Scientist: The target is the Rap1a/Tai family immunity protein from Terasakiella pusilla.

Its sequence is: MTVKILGAALLAATLTLGVTQDAAAQQKSNPFKTGGDLAHACAYYRADPSALTPLQLIQMSICTAYLSGATEMYATIDEDLKKKDICFPKNISFNNKGLANMYLNTAYEYPALAGFPLRDAVYNALSVNFPCEN

The starting minibinder is: NDADDEYILSIELDEENGLATLLVSRAFLGFVLDILRKHGLPADVRPDEDDPSGRWFIVEFYEN

Here is the predicted structure of the unmutated complex.
Amino acid sequence: MTVKILGAALLAATLTLGVTQDAAAQQKSNPFKTGGDLAHACAYYRADPSALTPLQLIQMSICTAYLSGATEMYATIDEDLKKKDICFPKNISFNNKGLANMYLNTAYEYPALAGFPLRDAVYNALSVNFPCEN
Amino acid sequence: NDADDEYILSIELDEENGLATLLVSRAFLGFVLDILRKHGLPADVRPDEDDPSGRWFIVEFYEN
């Protein structure tokens, strides 16, 4: 009798017939946690607005919240930190559709973003699009 | 690090019944409810009882 019987319940899970970690993901049947999930939400900015359902409008708001929240945060933190990785032009003004398109274009150019955790995906998209010069 | 608070953990749509189920943070809850209110959609809102932090809410509504 081996870890396989234990893991027949668990080993499938851990190894992984699917155990607790995958079960936790199953408890949230459509998790929202990756750069790919964000790209899906942001893609509604490219659709005909008159055709969007309320849920799709909420997904657009999710896109706005993550992208607009991150740009606002990085615009207000220490200049030395911004100088290292993300440098916004002075007096820049963002519109929500523009941020969504920036993110989508970045996700297309760098498919690895789809697997990143949300914060890392947004950080990398901003650093690619607003790089600091020396 | 709570500076990167998540706004939503899950989105589910039961397409057969048109029932949307969202697991949203307290910080995003008002935004979601504002959209639903503007579209005349009543929603069921309750704390996620499996969340010990008290920060997560279940929002359910029918799209039609």

Everything said here about structures and binding comes from computational prediction, not from measurement.

What happens with Y7→N, in a loop of the binder?

Colleague: The variant is predicted to bind worse. Tyrosine rests against A65 and Y66 on a target helix. Asparagine keeps the contact with Y66 and the backbone hydrogen bond to it but loses A65, which suggests that the ring provides useful coverage.

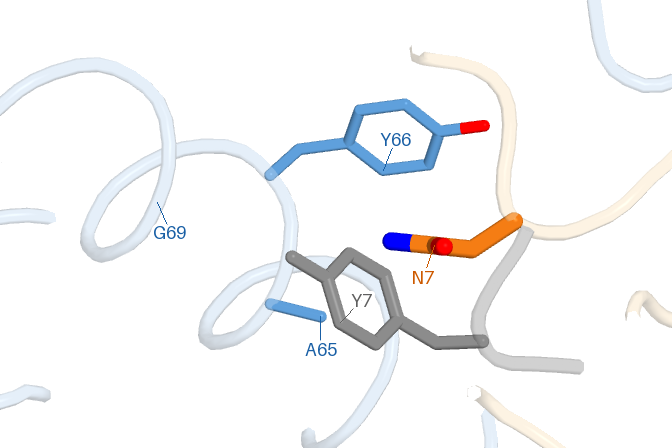
Y7→N beside target A65, Y66 and G69, with the old side chain gray, the new one orange and target residues blue. Dashes in these pictures mark polar contacts in a single prediction; the text follows the consensus of the predictions, so the two can differ.

Scientist: And Y7→T at the same position?

Colleague: The predicted effect is negative too. Threonine only grazes target I62, A65 and Y66, the backbone hydrogen bond disappears, and binder A20 loses contact with target L55. A short, branched side chain seems a poor substitute for a broad ring, so tyrosine stays.

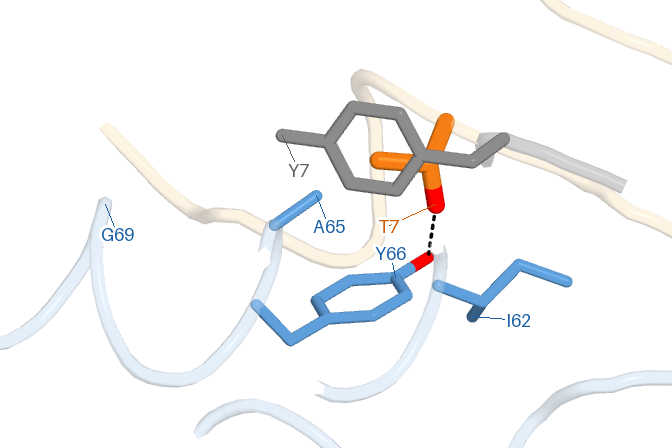
Y7→T with target I62, A65, Y66 and G69.

Scientist: What about N1→D, at the binder's amino terminus?

Colleague: It is predicted to be tolerated, without a gain, and is not kept. Asparagine only brushes target R119, and aspartate forms no lasting contact, even though its charge could complement an arginine.

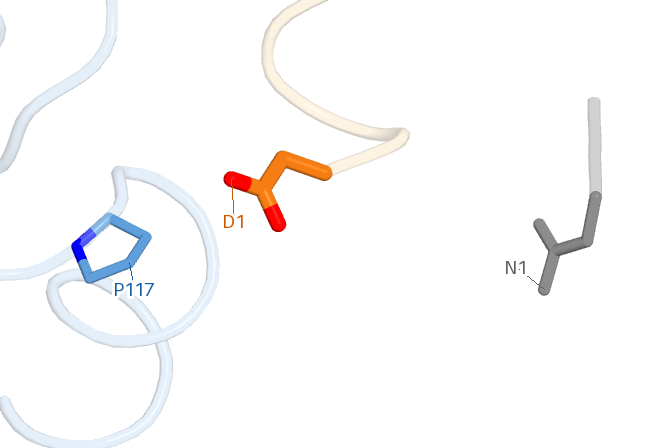
N1→D near target P117, with the old binder laid onto the new pose.

Scientist: How does L9→S fare, in the binder's first strand?

Colleague: It is predicted to bind worse. L9 forms a backbone-to-backbone hydrogen bond with target F32, while the serine variant cannot be placed reliably. Leucine may help hold the strand in shape for that pairing, though the contacts cannot confirm it.

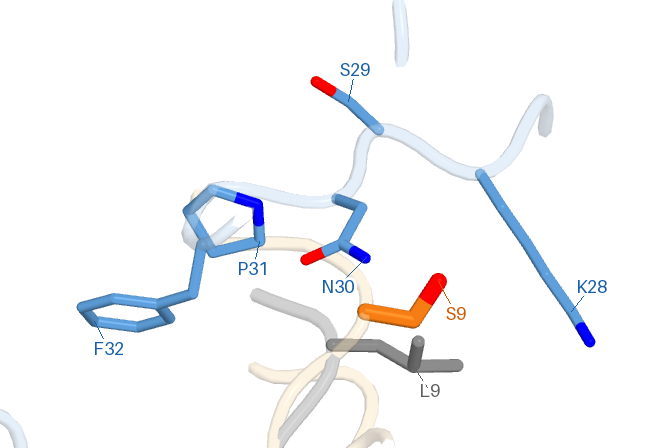
L9→S alongside target residues K28 through F32.

Scientist: What does I35→Y do in the binder's first helix?

Colleague: It is predicted to be severely damaging. Isoleucine nestles against target L57 and I58, and with tyrosine no dependable binding arrangement emerges. The long ring and its polar tip plausibly fit badly against these aliphatic side chains.

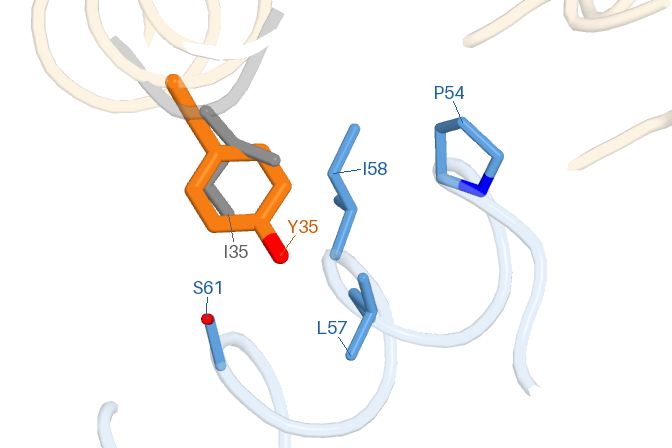
I35→Y with target P54, L57, I58 and S61.

Scientist: And L41→V, in the loop after that helix?

Colleague: This variant is predicted to bind better and becomes the working design. Valine lies against target P54 as leucine does, while binder H39 loses its contact with that proline. The shorter hydrophobic side chain may fit more comfortably, but the contacts alone do not explain the gain.

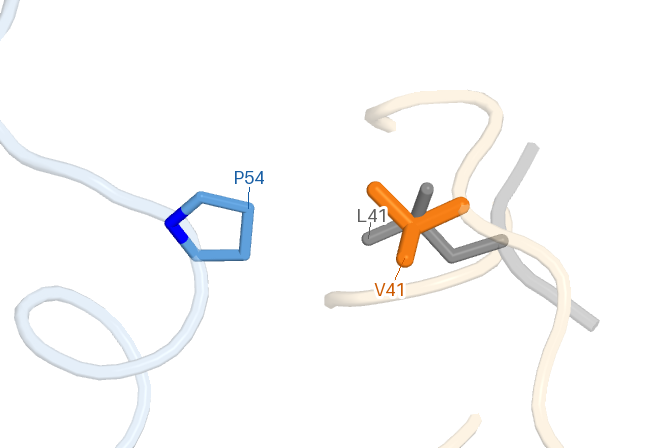
L41→V beside target P54.

Scientist: What comes of I11→H, in the first strand?

Colleague: The predicted effect is strongly negative. Isoleucine sits among target F32, L55 and Q59, and its backbone pairs with that of target N30. Histidine retains only L55. The binder shifts, gaining contacts through its L9 and F31 but losing others at Y7, I8 and E12. A polar ring probably suits this largely hydrophobic spot poorly.

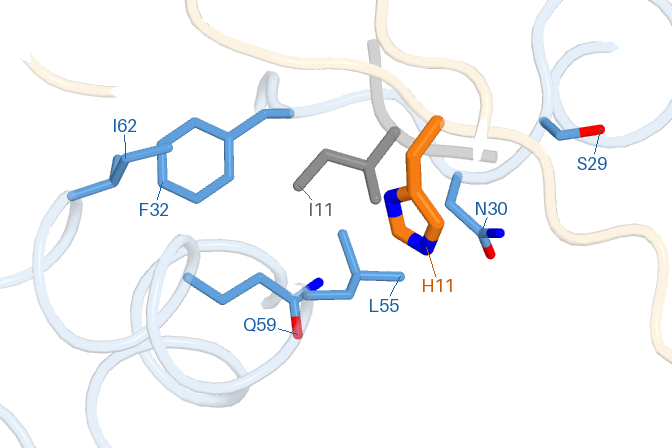
I11→H among target N30, F32, L55, Q59 and I62.

Scientist: And its neighbor, E12→Y?

Colleague: Predicted binding is far worse. Glutamate lies against target K28 and S29, whereas tyrosine merely skims S29. The binder slides, so that its I8 pairs with the backbone of target F32, its I11 leaves F32, and its Y7 trades target A65 and Y66 for P31. A negative charge near the lysine may help keep the strand aligned.

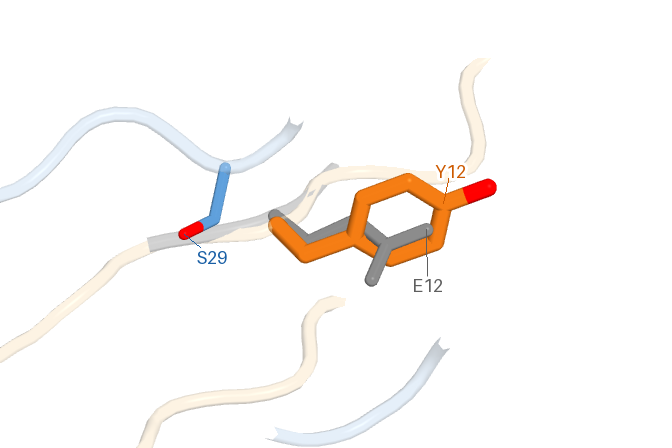
E12→Y near target S29, with the old binder superimposed on the new pose.

Scientist: F28→Y adds a hydroxyl in the first helix. What follows?

Colleague: The variant is predicted to bind worse. The ring still covers target S61, I62 and A65, and adds hydrogen bonds to S61 and the backbone of I62. However, binder E12 loses target K28, and binder I35 loses target L57. The new bonds may not repay those losses and the cost of stripping water from the hydroxyl.

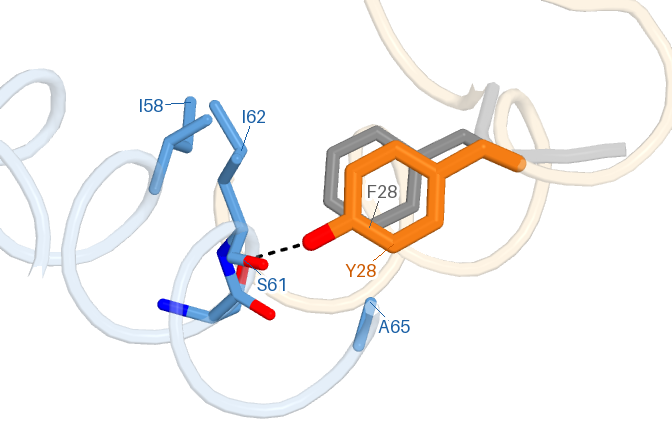
F28→Y with target I58, S61, I62 and A65.

Scientist: What about A20→S, in the second strand?

Colleague: That replacement is predicted to be very damaging. Alanine's methyl group touches target L55, while the serine variant has no trustworthy placement. A hydroxyl is probably unwelcome against leucine, whose side chain offers no hydrogen-bonding partner.

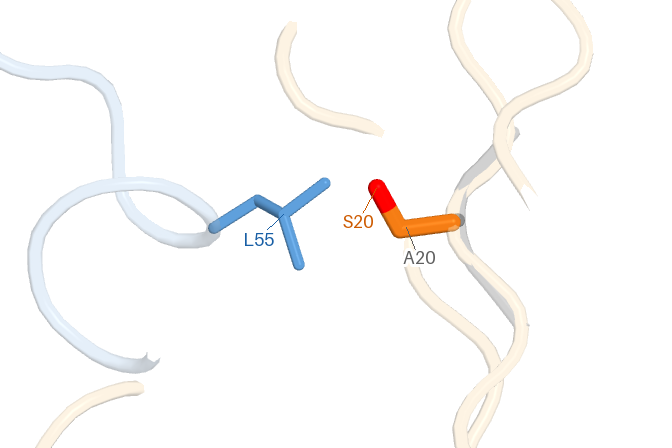
A20→S beside target L55, with the variant laid onto the earlier design's pose.

Scientist: How does I8→V fare, just before the first strand?

Colleague: It is predicted to be advantageous, and joins V41 in the working design. Valine preserves the contacts with target F32 and I62, and in a shifted pose its backbone forms a hydrogen bond to target Y66. Trimming the side chain may let the loop settle more closely.

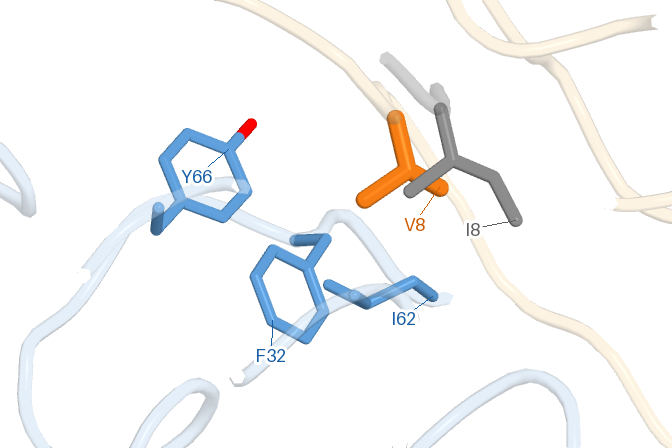
I8→V with target F32, I62 and Y66.

Scientist: And D2→P, near the amino terminus?

Colleague: The predicted effect is neutral, so aspartate remains. It has only a glancing contact with target R119, and proline is similarly loose against target M73 and R119, which may explain why little changes.

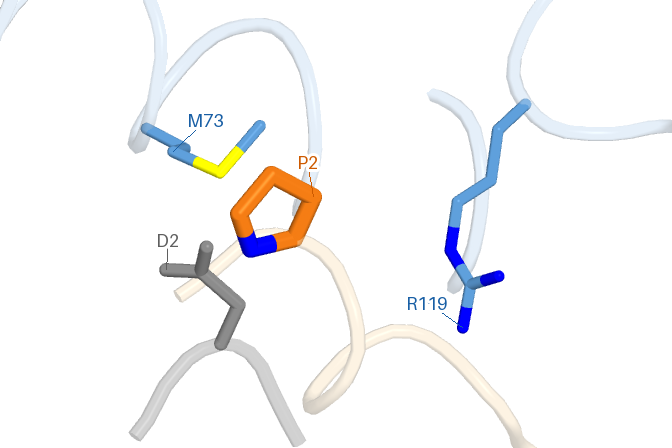
D2→P near target M73 and R119.

Scientist: What happens with H39→M, in the first helix?

Colleague: It is predicted to bind far worse. Methionine keeps histidine's contact with target L57 and adds P54, but the binder moves. Its Y7 and V8 lose their backbone hydrogen bonds to target Y66, and its L9 no longer pairs with target F32. Extra local packing apparently comes at the expense of bonds elsewhere.

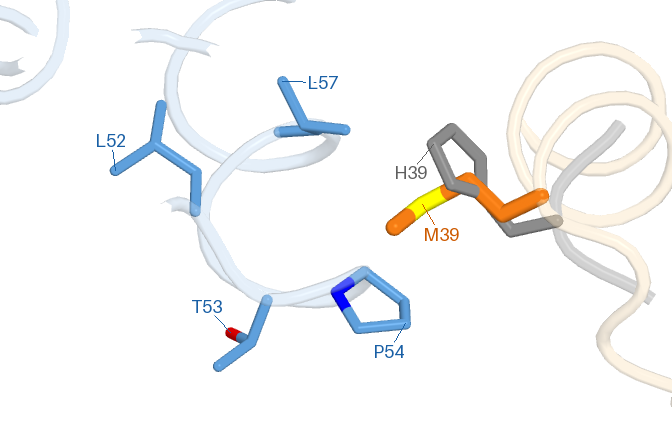
H39→M with target L52, T53, P54 and L57.

Scientist: And F31→Q, in the same helix?

Colleague: The predicted effect is positive, and the working design takes it on. Phenylalanine has no consistent contact with the target, whereas glutamine forms a hydrogen bond to target S61. The gain probably comes from exchanging an idle ring for an amide that suits the serine hydroxyl.

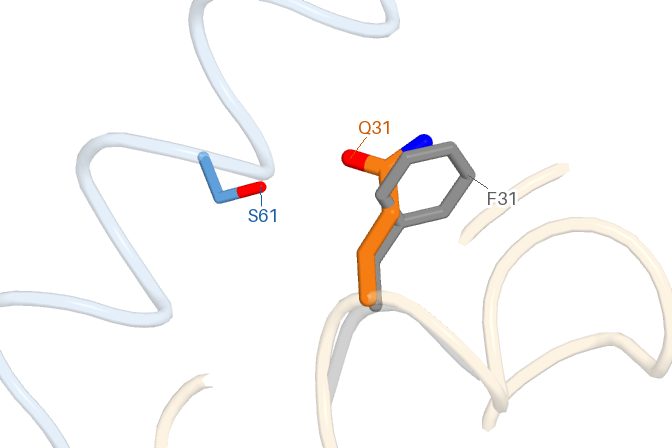
F31→Q beside target S61.

Scientist: What does S10→L do in the first strand?

Colleague: It is predicted to be highly damaging. Serine sits lightly beside target N30, P31 and F32. With leucine the binder adopts a different pose, placing that side chain against target S61. There may be too little room for it where the backbones pair.

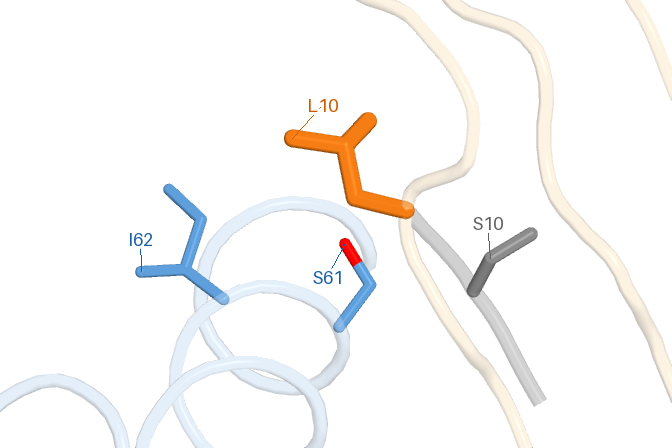
S10→L with target S61 and I62, the old binder overlaid on the new pose.

Scientist: Returning to the loop, what about Y7→F?

Colleague: Predicted binding is about the same, and tyrosine is retained. In the working design its hydroxyl bonds to the backbone of target A65. Phenylalanine gives that up but still covers target A65 and Y66. Taken with asparagine and threonine, this suggests that the ring matters more than the hydroxyl.

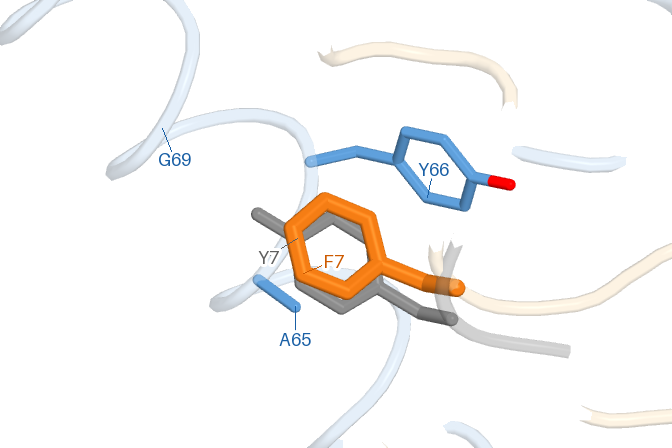
Y7→F beside target A65, Y66 and G69.

Scientist: How does S10→A compare with the working design?

Colleague: It is predicted to be tolerated, with no advantage, so serine stays. Both side chains make only faint contact with target N30, P31 and F32. Given the leucine result, small size appears to count for more here than polarity.

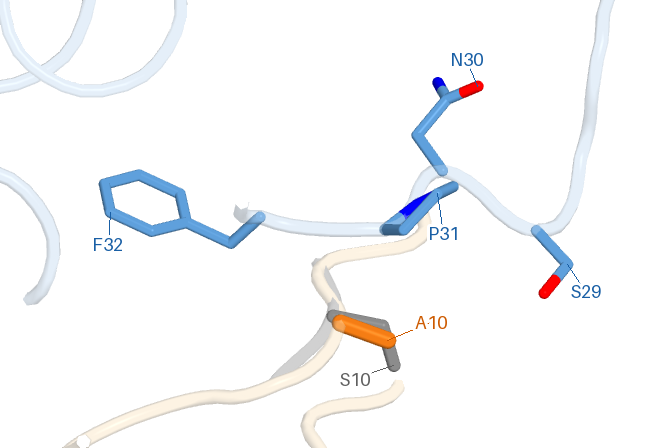
S10→A alongside target S29, N30, P31 and F32.

Scientist: And A20→N, in the second strand?

Colleague: It is predicted to bind worse. Asparagine still meets target L55, and binder H39 and E63 both gain contact with target P54, so lost contacts are not the explanation. As with serine, a polar group beside leucine is a plausible cause.

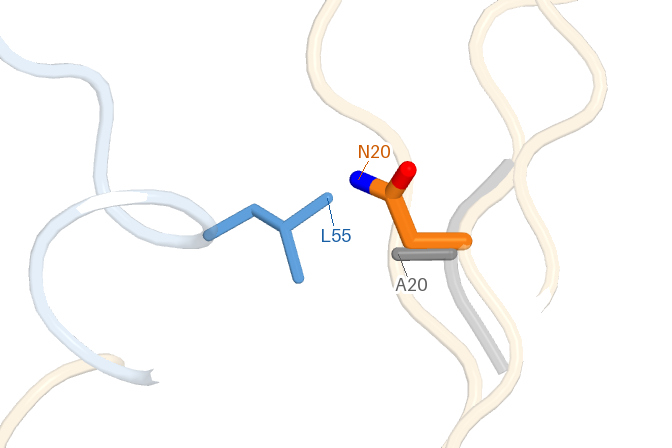
A20→N beside target L55.

Scientist: Which design comes out best overall?

Colleague: The one carrying I8→V/F31→Q/L41→V. It is predicted to bind far better than the starting design, and its interface is modelled with confidence.

Its sequence is: NDADDEYVLSIELDEENGLATLLVSRAFLGQVLDILRKHGVPADVRPDEDDPSGRWFIVEFYEN

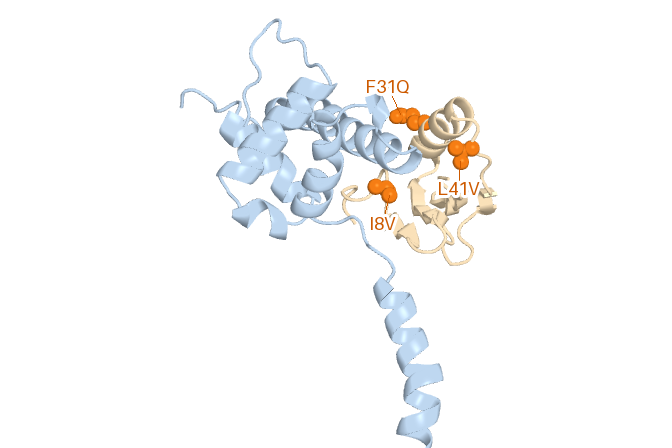
The whole final complex, with the target pale blue, the binder pale orange and the side chains of I8→V/F31→Q/L41→V as orange spheres.

Scientist: So what does this target want from a binder?

Colleague: The predictions favor hydrophobic coverage of its helical surface, together with backbone pairing along its loop. Binder L9 and I11 pair with target F32 and N30, respectively. Binder I11, L13, A20 and F61 gather around target L55, while binder L22, V32, I35, L36 and F61 surround target I58.

On the binder, they favor an aromatic ring at 7, phenylalanine at 28, isoleucine at 11 and 35, and compact valines at 8 and 41. Position 10 does best small, and position 20 small and nonpolar. Leucine at 9, glutamate at 12 and histidine at 39 each outperform the one alternative tried.

Among polar contacts, they favor glutamine at 31 facing target S61. The final model also has binder E63 bonding to target T53, and binder D2 and D4 forming salt bridges with target R119, although proline at 2 is tolerated.

They disfavor bulk at 10, polar replacements at 11 and 20, tyrosine at 28 or 35, and any added contact that costs the backbone hydrogen bonds.